Client: This site on a GntR family transcriptional regulator mixes greasy side chains with charged ones and stretches of loop backbone. How does a minibinder cover the nonpolar parts without stranding polar groups away from water?

The target sequence is: MIQLDFQSRVPIYQQLINSFTKLCVTGMLKPDDQLPSVRSLAVELGINPNTIQKAYQQLESQGTIYSVVGKGSFASAHAARAPELLKRAAEKLRLAAGEAAQIGLPKEEALDAVKSAYEEGIK

The starting binder is: PEISIKRILVMIFFIENGIGYEDLDEEDLEFLRYIEENDDISNEELDRLQKEFLRRRRERRRRRQ

Structure prediction before any mutation:
Amino acid sequence: MIQLDFQSRVPIYQQLINSFTKLCVTGMLKPDDQLPSVRSLAVELGINPNTIQKAYQQLESQGTIYSVVGKGSFASAHAARAPELLKRAAEKLRLAAGEAAQIGLPKEEALDAVKSAYEEGIK
Amino acid sequence: PEISIKRILVMIFFIENGIGYEDLDEEDLEFLRYIEENDDISNEELDRLQKEFLRRRRERRRRRQ
């Protein structure tokens, strides 16, 4: 099942965005695969359909999925090459590093943290 | 045709456990097919099946090393 953590500080709609983004970027969802309807997914996960609609709208604005009126939502062929997603990730990383530097985290520890994060995400 | 929600759940489970698209073997695909064909599985039963799948996959990989 989608690993929704209701105790997490990460909002549910953001968890959905993260999960579908990974599916599209990794190729588990192939271009033009049709995503579940908002209603069907809401019933399965037991959450408000507006939350799923918000996630789908954001995925579409990012270029990760596209919608066809009357047909539904589909994985975009451009998801793996959506430079906006990479740009946002890089900016978040840059901002976090800046905050760490301002409070005195040694540069070597920050670099080790990034290396560990990439190793954990890859395995 | 709309992708089964259960299939999506399993695909996310694969990614969360480091099983990428290029790493899928025939037994991984068989598991996906089984879950998709049994879409009435409870969340608790799916969790149990996923844990058993990982255990079997680890044994399978160990024998091939």

Consultant: The binder lays its first helix across the site, with a loop at either end reaching the target. All the structures and binding outcomes we discuss come from computation, and none from measurement. Each step is compared with the best design so far, initially the starting one. Mutations always refer to the binder.

Client: Take I12H/L24W. In the first helix, I12 touches target I2, S19 and L23, while loop residue L24 rests on target M28.

Consultant: The pair is predicted to be deleterious and is dropped. No reliable bound structure emerges. A polar histidine may suit that largely nonpolar patch poorly, but the bulky tryptophan could also be responsible.

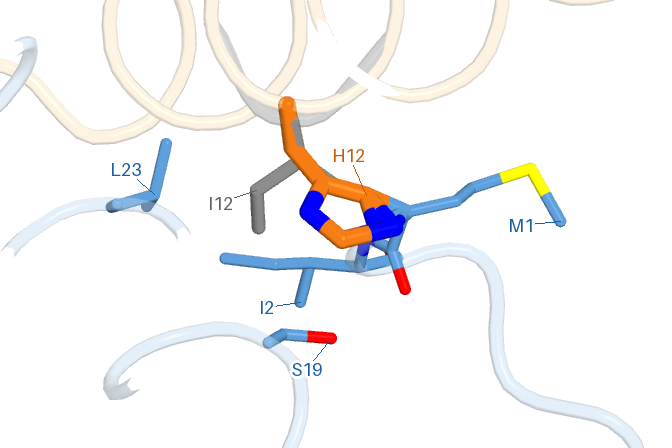
I12H beside target M1, I2, S19 and L23, with the old side chain gray, the new one orange and target residues blue. Throughout, dashed lines are the polar contacts of just the one model drawn; only those that persist from model to model count as bonds in the text.

Client: What about I3L/G18Y? Loop residue I3 touches target D33 and shares a backbone hydrogen bond with target Q34. G18, in the loop after the helix, grazes target K123.

Consultant: This is computed to be unfavorable, with no trustworthy placement of the binder. Losing glycine could strain its loop, or leucine's different branching could disturb the backbone pairing.

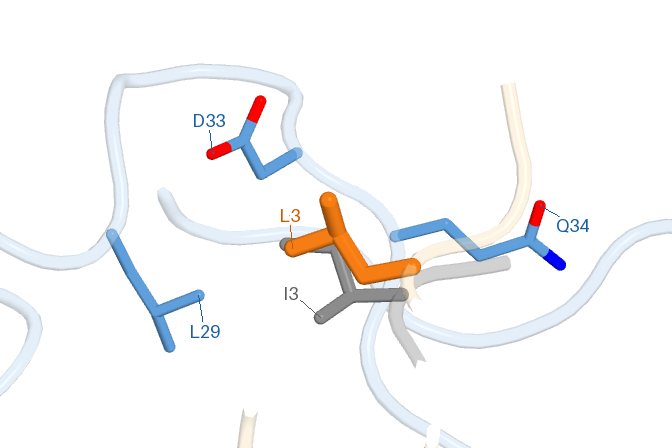
I3L with target L29, D33 and Q34.

Client: I5K/G18Q changes that glycine too. I5, early in the helix, lies against target P36, S40, L41 and E44.

Consultant: It is predicted to be deleterious, and the binding geometry is uncertain. Lysine might seem a partner for target E44, but it would bring charge against the nonpolar proline and leucine. The glycine replacement again clouds the cause.

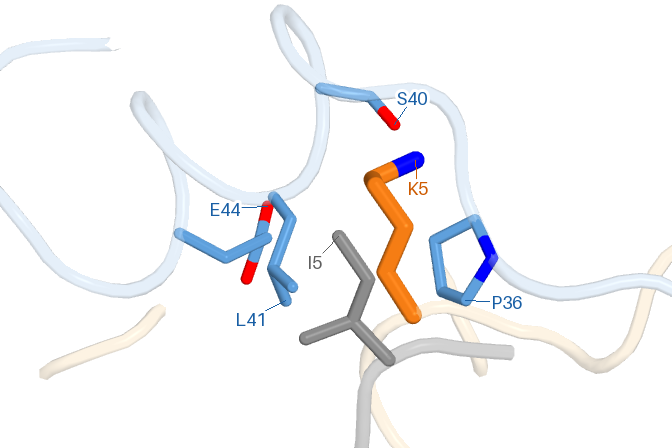
I5K with target P36, S40, L41 and E44.

Client: And I5M/I15V? Along with I5, it changes I15, which meets target K22, L23 and M28 farther down the helix.

Consultant: The step is computed to be unfavorable, again without a dependable complex. Both replacements are hydrophobic, so shape may matter: methionine is more flexible than isoleucine, and valine has less reach. We still have the starting design.

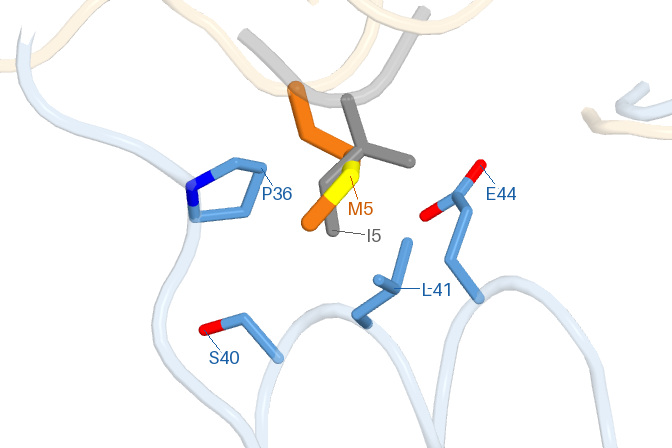
I5M with target P36, S40, L41 and E44.

Client: How does L9M/N43T fare? L9 in the first helix contacts target M1 and I2, and N43 in the third contacts target M1.

Consultant: It is predicted to be neutral and is not kept. M9 only brushes target I2 and E44, and T43 has no lasting contact. That suggests the original packing here contributes little.

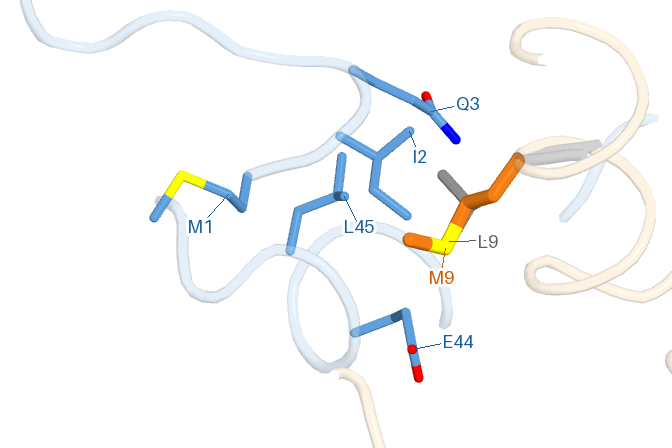
L9M with target M1, I2, Q3, E44 and L45.

Client: Consider E2Q/I8A. Loop residue E2 lies along target Q34 and P36 and hydrogen-bonds to the backbone of target S37. I8, in the helix, touches target F20 and P36.

Consultant: This is computed to be strongly unfavorable, and no convincing bound arrangement remains. Alanine probably leaves a hollow over nonpolar surface, while glutamine gives up a charge that may strengthen the hydrogen bond. Their effects cannot be separated.

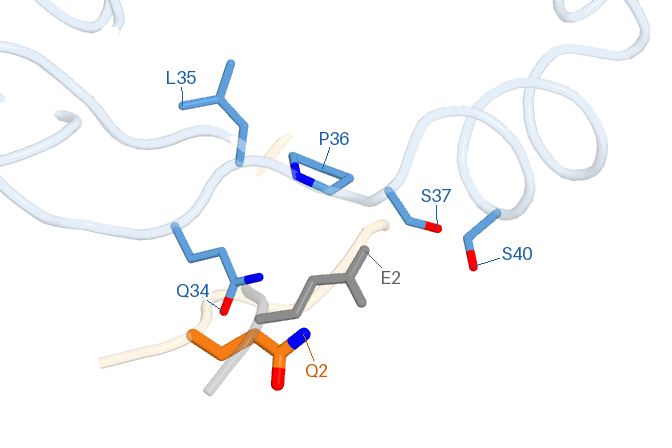
E2Q with target Q34, L35, P36, S37 and S40.

Client: What happens with I12L/Y21P? I12 sits on target I2, S19 and L23, and loop residue Y21 leans on and hydrogen-bonds to target K30.

Consultant: The pair is predicted to be beneficial and becomes the best design so far. L12 keeps the old partners and adds target M1, P21 settles against target T26 and G27, and binder I8 gains target I2. Leucine may fit the patch and the helix better, and proline may steady the loop. Either could account for the gain.

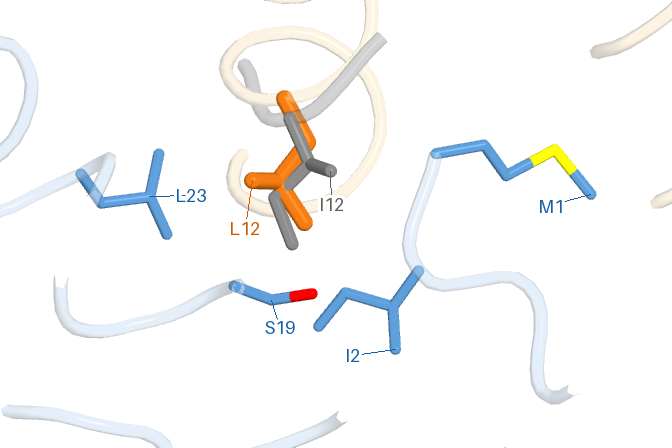
I12L with target M1, I2, S19 and L23.

Client: On that background, what of I8L/L9I? I8 now touches target I2, F20, L23, L29 and P36, and L9 touches target M1 and I2.

Consultant: The exchange is predicted to be neutral, so it is left behind. L8 retains target F20, L29 and P36, while I9 retains target I2. Similar hydrophobic bulk seems sufficient despite the lost contacts.

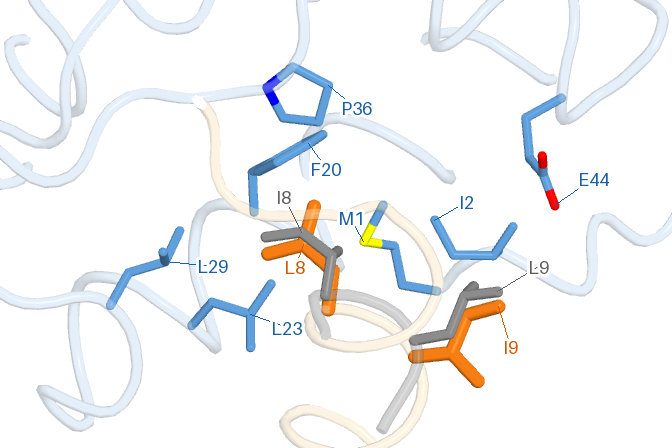
I8L/L9I with target M1, I2, F20, L23, L29, P36 and E44.

Client: Then L12W/P21F? L12 covers target M1, I2, S19 and L23, with P21 against target T26 and G27.

Consultant: It is computed to be unfavorable and is discarded. W12 shifts to target L16 and S19, F21 moves to target M28, and binder I8 loses target I2, although binder L9 picks up target E44. The aromatic rings may be too large to sit where their predecessors do.

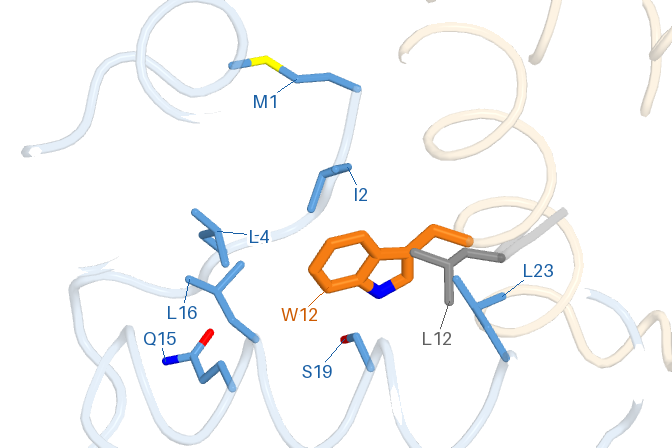
L12W with target M1, I2, L4, Q15, L16, S19 and L23.

Client: E2Y/M11A replaces the glutamate bonded to target S37 and a helix methionine lying on target L23, M28 and L29. What follows?

Consultant: That combination is predicted to be severely deleterious. Y2 just skims target Q34, A11 scarcely reaches target L23 and M28, and binder I8 loses target I2 and L23. Binder P1 gains a backbone hydrogen bond to target Q34, and binder N43 touches target M1, but these apparently cannot offset the thinner packing.

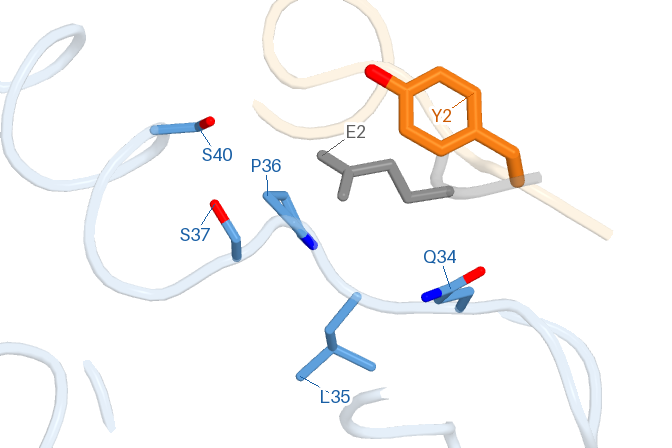
E2Y with target Q34, L35, P36, S37 and S40.

Client: What about L9D/L12A? Both leucines touch target M1 and I2, and L12 also reaches target S19 and L23.

Consultant: The result is predicted to be neutral, and the leucines stay. A12 hardly meets target L23, and binder I8 and I15 lose some packing. However, D9 hydrogen-bonds to the backbone of target M1 and I2, and binder E16 forms a salt bridge with target K22. These polar gains may compensate, even with D9 near the like charge of target E44.

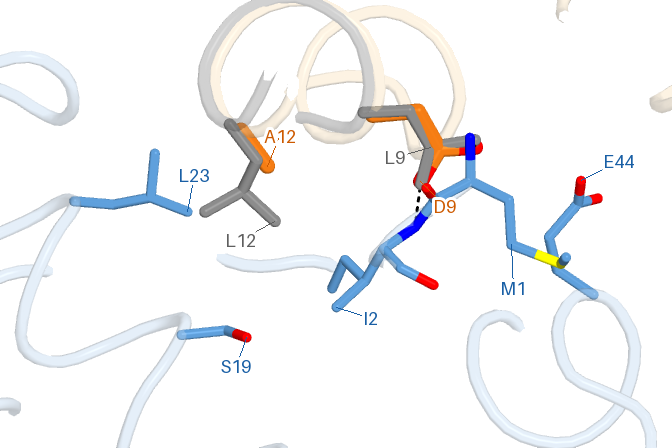
L9D/L12A with target M1, I2, S19, L23 and E44.

Client: And I3V/L9Q? I3 contacts target D33 and the backbone of target Q34, while L9 lies on target M1 and I2.

Consultant: This is computed to be favorable, and both mutations carry forward. V3 preserves the old contacts and adds target L29, and Q9 touches target M1. Valine's branching may suit the extended backbone pairing. Yet binder K6 loses its salt bridge to target E44, and binder I8 loses target L23 and L29, so the contacts do not fully explain the gain.

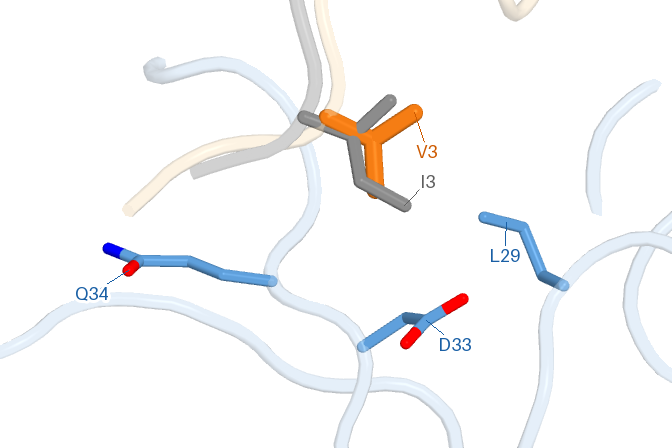
I3V with target L29, D33 and Q34.

Client: In E16D/R57H, neither E16 in the first helix nor R57 in the third has a persistent target contact. How does that step fare?

Consultant: It is predicted to be beneficial, giving a new best design so far. D16 forms a salt bridge with target K22, and binder K6 regains its bridge to target E44. The shorter acid may position its charge better. H57 makes no stable contact, though an indirect contribution is possible.

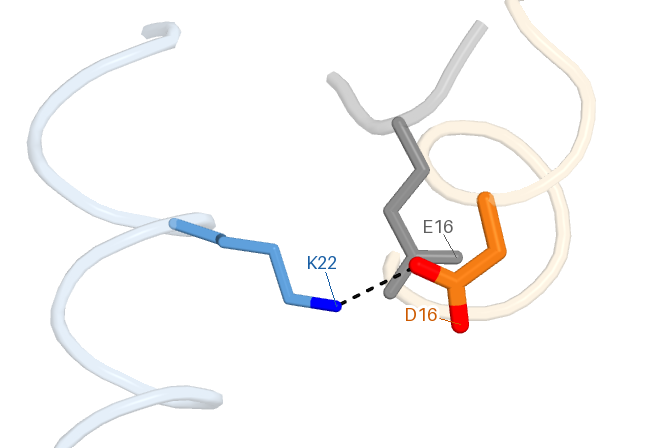
E16D with target K22.

Client: What does L12S/N43Q do? L12 still covers target M1, I2, S19 and L23, and N43 now grazes target E44.

Consultant: It is computed to be unfavorable and is not adopted. S12 hydrogen-bonds to the backbone of target M1, and Q43 holds no contact. Binder M11 loses target L23, and binder F14 loses target M28. Shrinking position 12 probably costs packing, which the polar gains accompanying alanine may have covered better than serine's bond does.

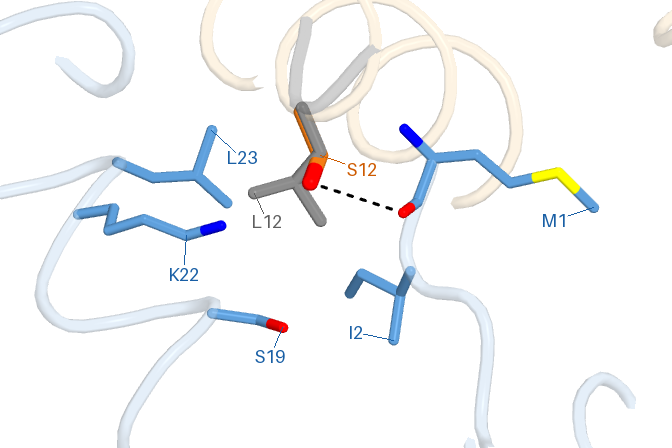
L12S with target M1, I2, S19, K22 and L23.

Client: How about E2P/I15L? E2 touches target Q34, P36 and S37, with its hydrogen bond intact. I15 meets target K22, L23, T26 and M28.

Consultant: The pair is predicted to be neutral, leaving the best design so far unchanged. L15 keeps the same partners, whereas P2 touches only target Q34. The hydrogen bond to target S37 therefore seems dispensable here, perhaps because proline's rigidity or leucine's fit makes up for it.

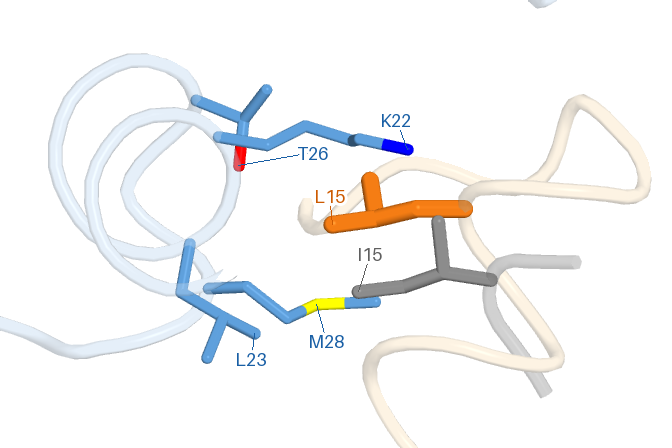
I15L with target K22, L23, T26 and M28.

Client: Take E2A/L24W, replacing that same glutamate and the loop leucine on target M28.

Consultant: This is computed to be highly unfavorable. A2 keeps only target Q34, as proline does, but lacks its rigidity. W24 still touches target M28, while binder F14 loses that residue and binder P21 loses target T26 and G27. Tryptophan may crowd its neighbors off the surface, though both mutations could contribute.

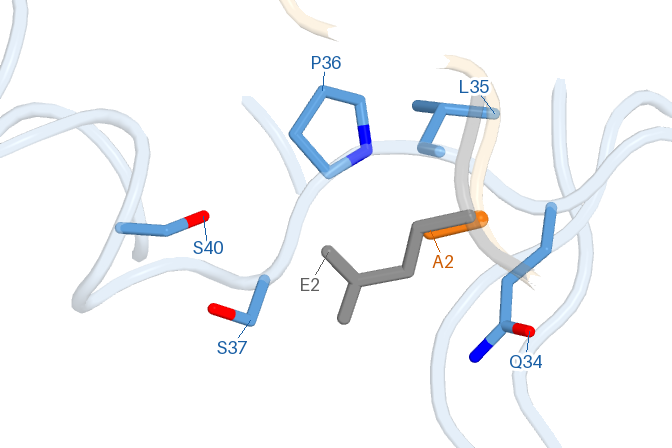
E2A with target Q34, L35, P36, S37 and S40.

Client: What about I5D/E22W? I5 remains on target P36, S40, L41 and E44, and loop residue E22 brushes target K123.

Consultant: The prediction is strongly deleterious, with no credible bound structure. Aspartate would remove nonpolar cover and put a negative charge near target E44. That is a plausible cause, though tryptophan's share is unknown.

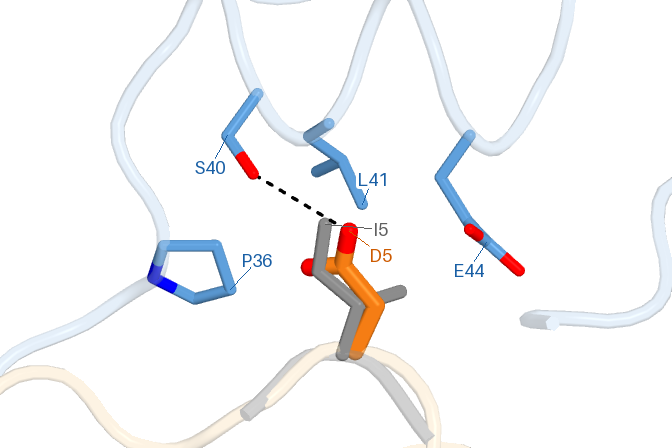
I5D with target P36, S40, L41 and E44.

Client: And I5N/F14E? It changes the same isoleucine, plus F14, which rests on target M28 from the first helix.

Consultant: It is computed to be unfavorable by a wide margin. N5 keeps target P36 and E44 but loses target S40 and L41. E14 still touches target M28, and binder I8 gains target F20. Polar groups probably make poor substitutes on these greasy surfaces, even where contact persists.

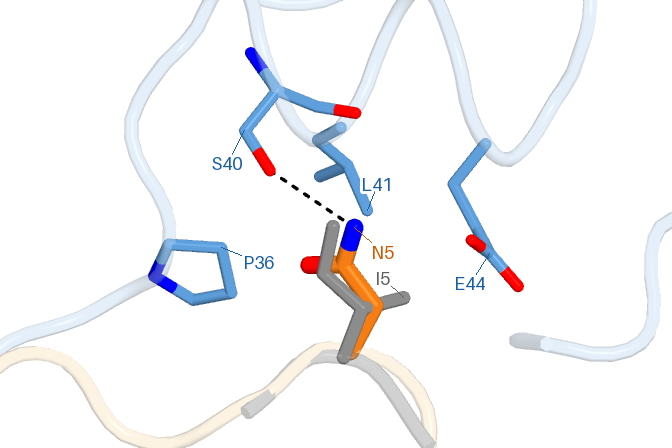
I5N with target P36, S40, L41 and E44.

Client: Which design comes out best overall?

Consultant: The one carrying I3V/L9Q/I12L/E16D/Y21P/R57H. It is predicted to bind far better than the start, with a confidently modelled interface.

Its sequence is: PEVSIKRIQVMLFFIDNGIGPEDLDEEDLEFLRYIEENDDISNEELDRLQKEFLRRHRERRRRRQ

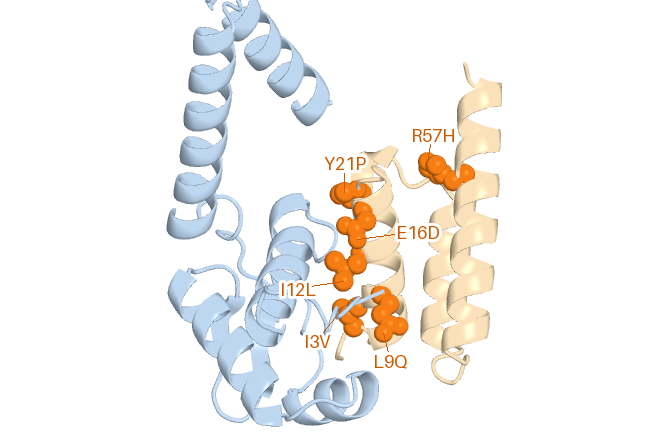
The whole final complex, with the target pale blue, the binder pale orange and side chains that differ from the start as orange spheres.

Client: So what does this target want from a binder?

Consultant: The predictions favor a hydrophobic helix face with charged partners at its edges, though paired mutations make each preference an inference. On the binder, that means isoleucine at 5 against target P36 and L41, isoleucine or leucine at 8 and 15, and leucine at 12 over target I2 and L23. M11, F14 and L24 gather around target M28. Position 9 accepts polar side chains.

In the loops, the predictions favor valine at 3, with its backbone bonded to target Q34, glutamate or possibly proline at 2, and proline at 21. Binder K6 and D16 complement target E44 and K22. They argue against replacing I5, shrinking 8 or 11 to alanine, putting tryptophan at 12 or 24, and shrinking 12 without compensation. Glycine is the cautious choice at 18.